Designing a small helical binder for desampylase

The site considered here, on desampylase from Archaea, poses a problem of mixed chemistry. Aromatic and aliphatic side chains lie among charged ones, on a surface made largely of helices and loops. A binder has to cover the nonpolar parts while compensating any polar group that it strips of water. All structures and binding outcomes described here come from computation, and none has been measured in a laboratory.

The target sequence is: MEPQMNADERRLNVSYQEKSRLFSSLRIEELRIPRTELDLIQAELEENKPYEACGVLIGNIDGMITHVEKALHIRNVKRTHSSFELDPKEHYNAWNEAEKNGKEIVGVYHTHPVSSAVPSLWDRETMENAPSVWLIAGADGMRAYIWENGLKSVKIIDV

The starting design, a minibinder of 72 residues, is: MTEEEEDLYYYQFLRFIYLLRSAARKGLISEEEAERQIARLKDLYENDQKAFYAEIEKIAKEFGEPPPIPLR

Predicted complex (target, then binder):
């Protein structure tokens, strides 16, 4: 018998019961991100062990390409080593600031301090309801993904 | 609101902001219409929770998307 998630965890894990048809049809083939931002995410992985670090990717989307200008760290409010949740207040403030500057949040990133850059079951369920690219920095390197009728790899191009 | 209700309220905001941008990328609404609706949602989110929920329920129906998750 599986442990039962509390009601609030089930609500925050909305992909469990409902699927967005609009999100599942995004087609992103490339994530273009400055090497400096990749280096910052790698440093966050090292500095926050054994906990997952997380944040947002700010930039724009042009066709099938996600262009990142900045990776912005956001406090992880989860207290487990196997999951993350962006602090809602910091996330809203990041969104609001990006919008003021004519940019948007185009992705989410988090780190796996011990495991590979492959999404966990919990990551995949969250991605199913996510509108954007996911970048995971793991022990074996970095990988990017999107949910498009299933989990799809996205090519990382450092610029 | 409780902390958990505040988180859910925020996640409904995020969900519907990104839903509108996705609709515009697919050509279901113009970019200008998406921007207008996003600005309205931001105002309602900050200033009128009841009207915010009524509005995202309307948007969900318009696009055939799952209804918003109600607060307790």
């Amino acid at each position: 018998m599986e442990p039962q998630m509390n009601a609030d965890e089930r609500r925050l894990n909305v992909s469990y019961q409902e699927k967005s048809r609009l999100f599942s049809s995004l087609r992103i083939e490339e994530l273009r991100i400055p090497r400096t931002e990749l280096d910052l995410i790698q440093a966050e992985l090292e500095e926050n062990k054994p906990y997952e670090a997380c944040g947002v990717l700010i930039g724009n989307i042009d066709g099938m390409i996600t262009h990142v200008e900045k990776a912005l760290h956001i406090r992880n409010v989860k207290r487990t080593h196997s999951s993350f949740e962006l602090d809602p207040k910091e996330h809203y403030n990041a969104w609001n600031e990006a919008e003021k500057n004519g940019k948007e949040i185009v992705g989410v990133y988090h780190t796996h301090p011990v495991s590979s850059a492959v999404p966990s079951l919990w990551d995949r369920e969250t991605m199913e309801n996510a509108p954007s690219v996911w970048l995971i920095a793991g022990a074996d390197g970095m990988r990017a993904y999107i949910w498009e009728n299933g989990l799809k790899s996205v090519k990382i191009i450092d610029v | 609101m409780t902390e958990e209700e505040e988180d859910l309220y925020y996640y409904q905001f995020l969900r519907f902001i990104y839903l509108l941008r996705s609709a515009a990328r697919k050509g279901l609404i113009s970019e200008e219409e998406a921007e207008r609706q996003i600005a309205r949602l931001k105002d309602l989110y900050e200033n009128d929770q009841k009207a915010f929920y009524a509005e995202i329920e309307k948007i969900a129906k318009e696009f055939g998307e799952p209804p918003p998750i109600p607060l307790r």

Each round makes one or two replacements in the running best, which at first is the starting design. Replacements always refer to the binder.

Round 1 makes the replacement I38R, and the design ends up binding better in the prediction. Ile38, in the binder's second helix, lies against target Trp95, whereas Arg38 forms a salt bridge with target Glu99. Binder Arg21 gives up its own bridge to that glutamate and gains a hydrogen bond to the backbone of target Ile105. Dividing the polar partners between two arginines plausibly lets each sit better. I38R is carried forward.

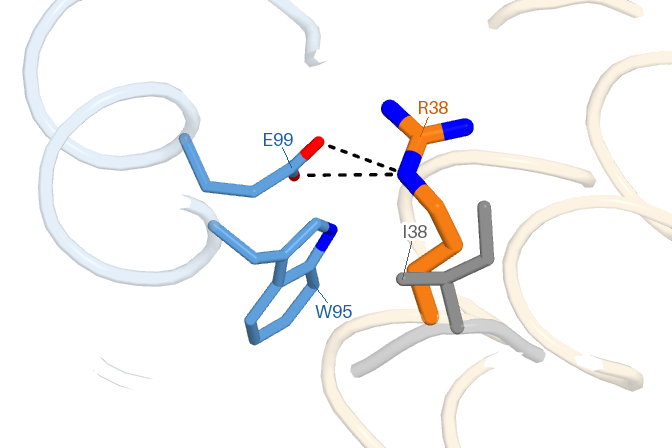
I38R beside target Trp95 and Glu99, with the old side chain in gray, the new one in orange and target residues in blue. In every panel, a dashed line is a polar contact in that particular model; the description keeps to bonds found in a majority of the models.

In round 2, E46W yields a predicted binder equivalent to the running best. Glu46, in the binder's second helix, touches target Tyr92 and hydrogen bonds to it, and tryptophan does both as well. The large ring finds no additional partner, and the glutamate stays.

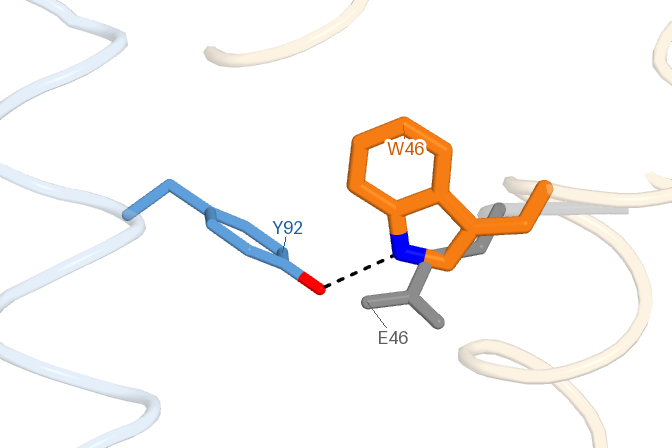
E46W beside target Tyr92.

In round 3, the computed effect of R21K on binding is a reduction. Arg21, in the binder's first helix, pairs with target Glu104 and hydrogen bonds to the backbone of target Ile105 and Pro131. Lysine keeps the salt bridge but loses both backbone bonds. Charge alone therefore seems insufficient: the broad guanidinium group of arginine can reach more acceptors at once than a single amino group can. The binder keeps Arg21.

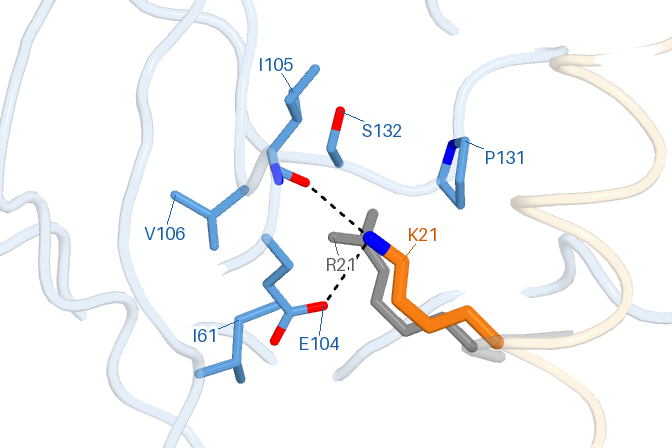
R21K among target residues including Glu104, Ile105 and Pro131.

Round 4 puts R38W and G64E in the binder, and the prediction is a poorer binder than the running best. Binder Trp38 only grazes target Glu99, so that salt bridge is gone. In the binder's loop, Glu64 forms a new one with target Arg21, which glycine scarcely reached. The new pair may not repay the loss of the old, although the two effects cannot be separated. Neither replacement is kept.

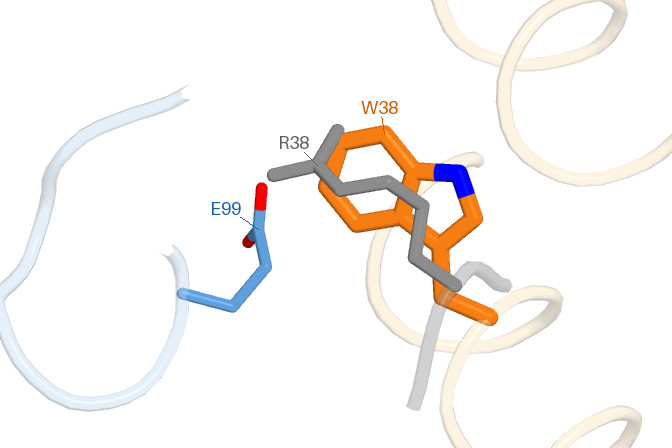
R38W beside target Glu99.

Round 5 is Y10W, and predicted binding deteriorates sharply. Tyr10, in the binder's first helix, rests against target Pro88, His91 and Tyr92 and hydrogen bonds to the histidine. Tryptophan loses the histidine altogether, and the binder shifts, breaking the hydrogen bond from its Tyr11 to target Glu85 and drawing its Tyr18 off target Phe23. The indole is probably too bulky to sit as the phenol does. The tyrosine remains.

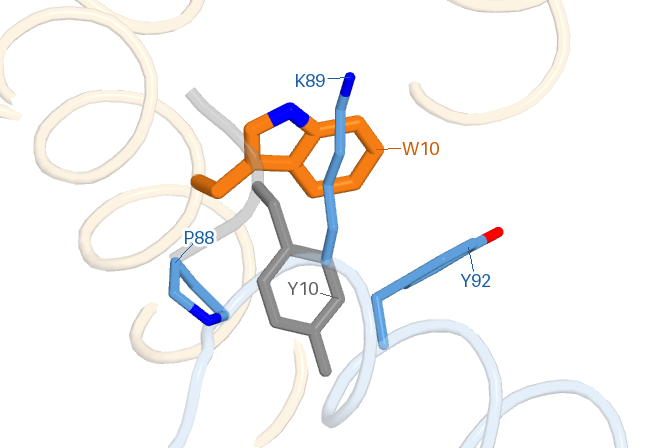
Y10W with target Pro88, Lys89 and Tyr92, the old binder laid onto the new pose.

Round 6 tries Y10Q, and expected affinity goes down. Glutamine touches target Pro88 and Lys89 and bonds to the backbone of the latter, but leaves target His91 and Tyr92. The bond from binder Tyr11 to target Glu85 is again lost. A flexible amide apparently cannot stand in for a ring of the right size, and the replacement is dropped.

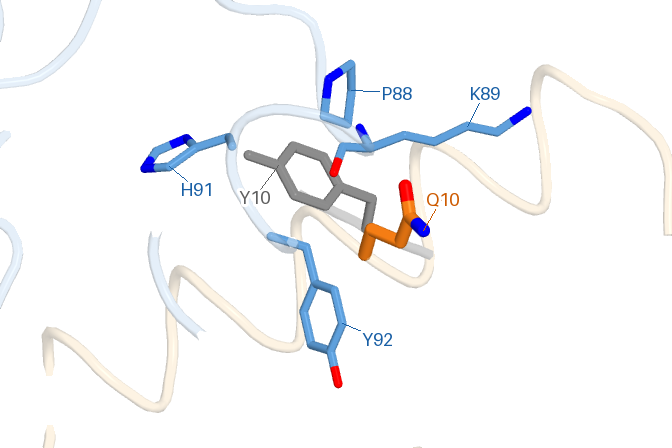
Y10Q with target Pro88, Lys89, His91 and Tyr92.

As for F13A, in round 7, the design ends up with far better predicted binding. Phe13, in the binder's first helix, contacts target Tyr92 and Trp95, while alanine reaches only the tyrosine. The binder resettles, bringing its Leu14 against target Pro88 and its Arg38 against target Trp95, at the cost of some other contacts, including the bond from its Glu46 to target Tyr92. A reasonable inference is that the phenyl ring holds the helix away from a better fit. A side chain can touch the target and still be in the way. F13A is carried forward.

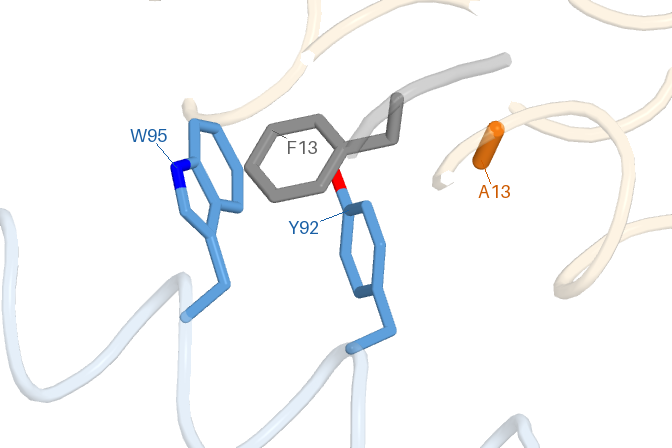
F13A beside target Tyr92 and Trp95.

F16Q, applied in round 8, yields a looser binder in the model. Phe16, in the binder's first helix, lies against target Arg11, whereas glutamine finds no lasting partner. The binder moves, its Tyr18 leaving target Ile105 and its Arg38 and Lys42 leaving target Trp95. The ring may help hold the binder in position, and it is retained.

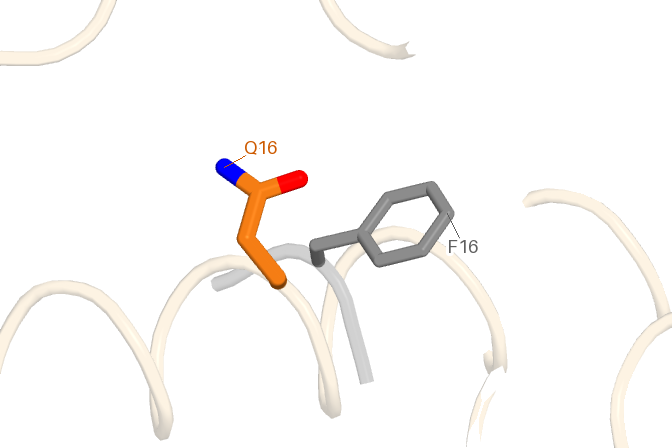
F16Q, with the old binder laid onto the new pose and no target residue near enough to draw.

In round 9, the predicted effect of I59T, judged against the running best, is neutral. Ile59, in the binder's third helix, touches target Arg11, and threonine offers that residue a hydrogen bond instead. Binder Tyr18 meanwhile loses contact with target Ile105. The polar gain may roughly offset the lost packing, and the isoleucine stays.

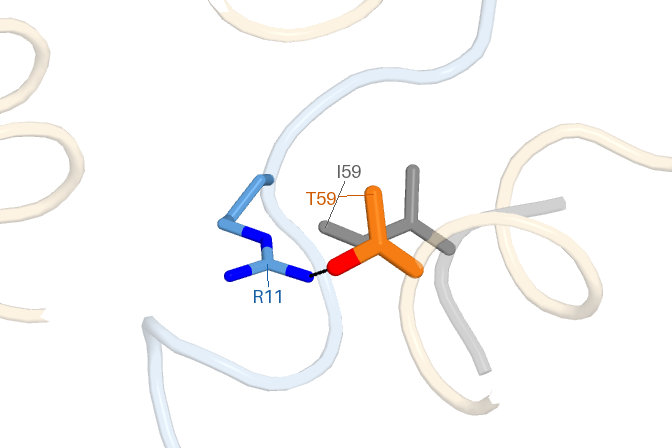
I59T beside target Arg11.

Round 10 places F63W in the binder's third helix, and the model rates it a poorer binder than the running best. Here binder Phe63 contacts target Leu12 and Lys19. Tryptophan lies against target Leu22 instead, with a backbone hydrogen bond to target Arg21. The whole binder shifts and its Leu14 parts from target Pro88, so accommodating the larger ring may cost packing elsewhere. F63W is set aside.

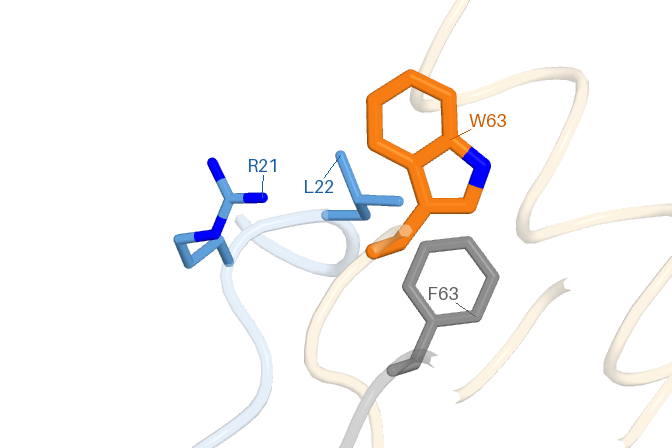
F63W with target Arg21 and Leu22, the old binder laid onto the new pose.

Round 11 is R38I, and relative to the running best, computed binding deteriorates. Isoleucine still touches target Trp95 but cannot pair with target Glu99. In a shifted pose, binder Arg21 turns to that glutamate and abandons target Glu104 and the Ile105 backbone. This mirrors round 1 and supports the idea that the two arginines divide the work. The binder keeps Arg38.

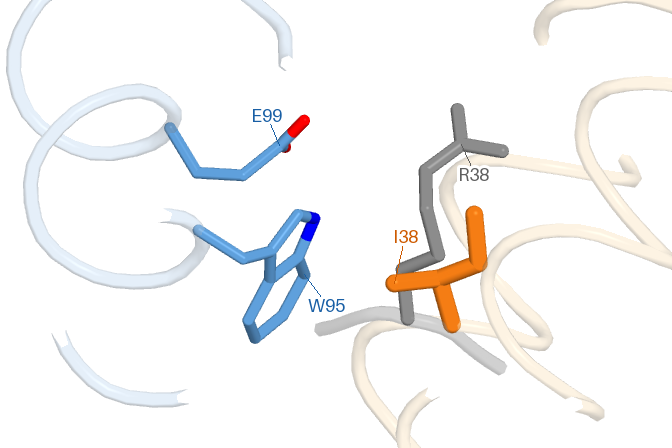
R38I beside target Trp95 and Glu99.

Round 12 combines F16Y and Y18A, both in the first helix, and predicted affinity falls. Binder residue 16 moves from target Arg11 to Leu12. Binder Tyr18 contacts target His91 and Ile105 and hydrogen bonds to the histidine, whereas alanine reaches only target Phe23. As the binder shifts, its Arg25 also loses a salt bridge to target Glu104. Removing the ring and hydroxyl at position 18 is a plausible cause, but neither replacement is tested alone. Both are discarded.

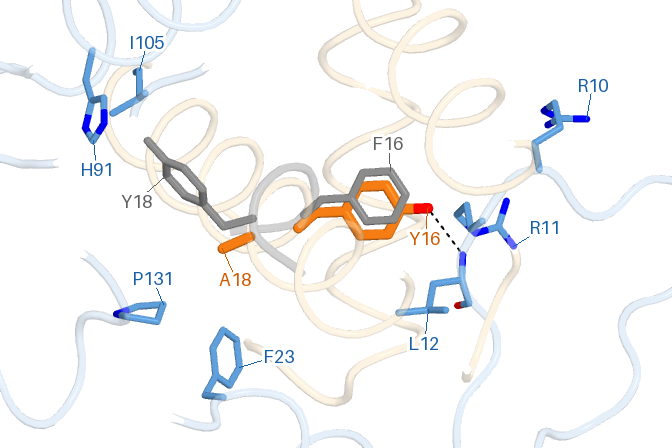
F16Y and Y18A among target residues including Arg11, Leu12, Phe23, His91 and Ile105.

With Y11W, in round 13, the design is predicted to bind about as well as before. Tyr11, in the binder's first helix, touches target Pro88 and hydrogen bonds to target Glu85. Tryptophan keeps only the proline contact, which suggests that the hydrogen bond is dispensable. The running best is unchanged.

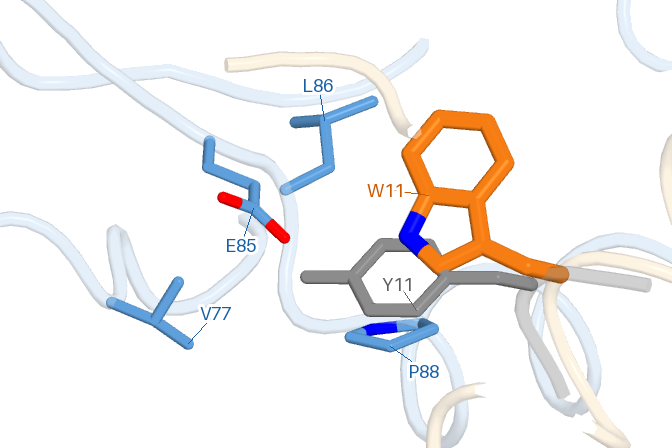
Y11W with target Val77, Glu85, Leu86 and Pro88.

Q37A and Y45H, applied together to the second helix in round 14, yield a tighter predicted binder. Alanine gives up the contact that binder Gln37 makes with target Arg11. Binder Tyr45 touches target Tyr92 and bonds to target Asn93, while histidine only brushes the tyrosine. These local losses do not explain the gain. It may come from the accompanying shift, which brings binder Lys42 to target Asn96, binder Phe63 to target Leu22, and binder Glu65 into a hydrogen bond with target Ser20. Neither replacement can be credited alone, and both are carried forward.

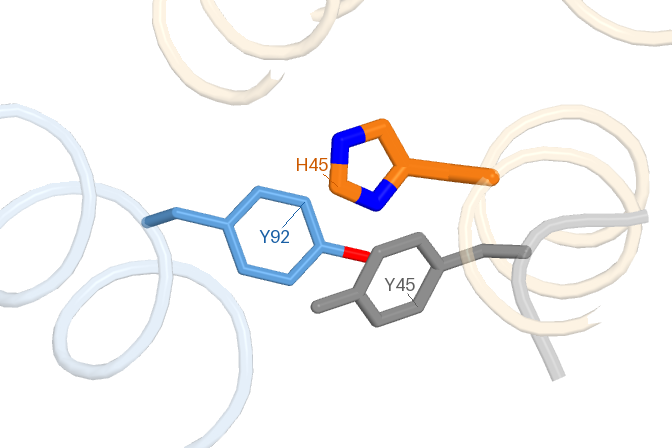
Y45H beside target Tyr92, the old binder laid onto the new pose.

In round 15, the modelled effect of E4M with Y10E is a reduction in binding. Glu4, early in the binder's first helix, hardly meets target Asn6, while methionine lies against target Leu12. Binder Glu10 keeps target Pro88 and Lys89 but loses Tyr92, and the pose changes. The result agrees with the earlier preference for tyrosine at position 10, though the methionine may contribute. Neither is kept.

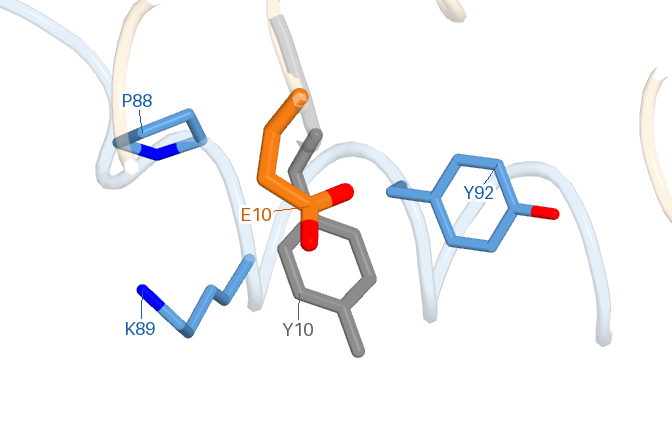
Y10E with target Pro88, Lys89 and Tyr92.

Round 16 puts F63L in the binder, which is expected to be on par with the running best. Both side chains rest against target Leu22. Taken with round 10, this suggests that a medium-sized nonpolar group suffices here and need not be aromatic. The phenylalanine stays.

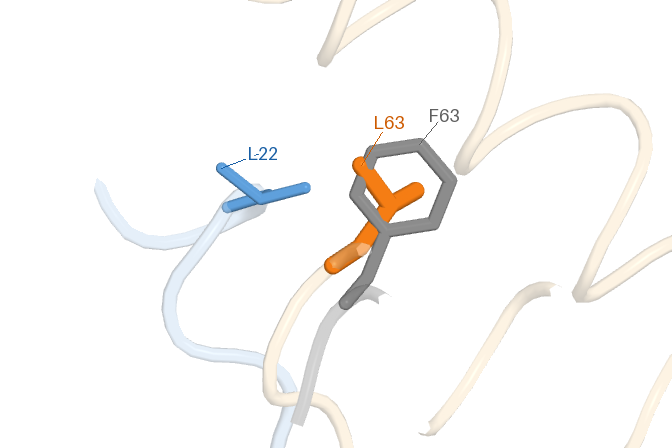
F63L beside target Leu22.

Round 17 pairs A23E with K26E in the first helix, and predicted binding holds about level. Binder Ala23 has only a glancing contact with target Leu22, whereas glutamate forms a salt bridge with target Lys19. Binder Lys26 touches target Leu22 and bonds to the backbone of target Arg21, and glutamate there does neither. The binder shifts and sheds further packing on target Leu22 and Phe23, so gains and losses may cancel. The pair is not adopted.

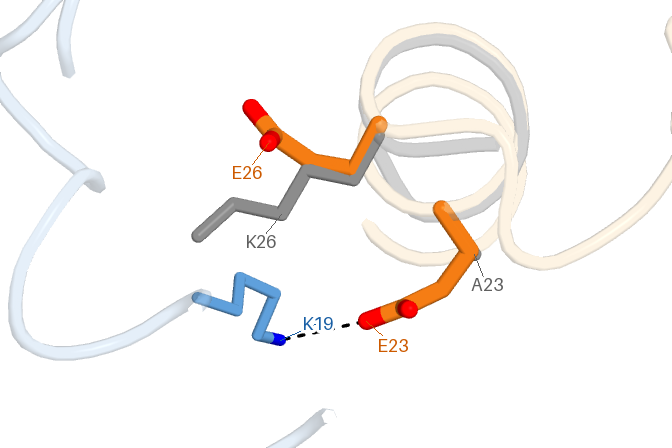
A23E and K26E with target Lys19, the old binder laid onto the new pose.

The best design overall is that of round 14. It carries F13A, Q37A, I38R and Y45H, is predicted to bind far better than the start, and has a confidently modelled interface.

Its sequence is: MTEEEEDLYYYQALRFIYLLRSAARKGLISEEEAERARARLKDLHENDQKAFYAEIEKIAKEFGEPPPIPLR

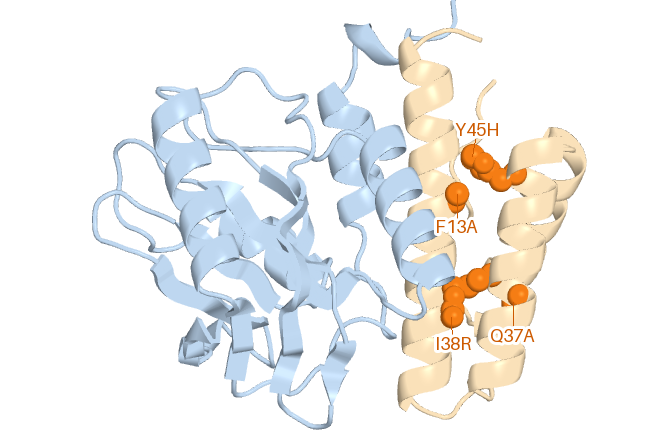
The whole final complex, with the target pale blue, the binder pale orange and side chains that differ from the start as orange spheres.

The predictions favor a binder whose first helix fits closely against target Pro88, His91, Tyr92 and Trp95. On the binder, that means tyrosine at 10, a small alanine at 13, and nonpolar Leu14 and Ile17 alongside. Binder Phe16 is preferred to glutamine, and Tyr18 appears worth keeping, though it is replaced only as part of a pair. Target Leu22 and Phe23 form another nonpolar patch, covered by binder Leu19 and Ser22, with either phenylalanine or leucine serving at binder position 63.

At the target's acidic residues, the predictions favor two binder arginines: Arg38 for target Glu99, and Arg21 for target Glu104 and the neighboring backbone, with binder Arg25 sharing that glutamate. Alanine at binder position 37 and histidine at 45 are favored as a pair. The choices to avoid in the binder are tryptophan at 10 or 63, glutamine at 10, phenylalanine at 13, lysine at 21 and a nonpolar side chain at 38.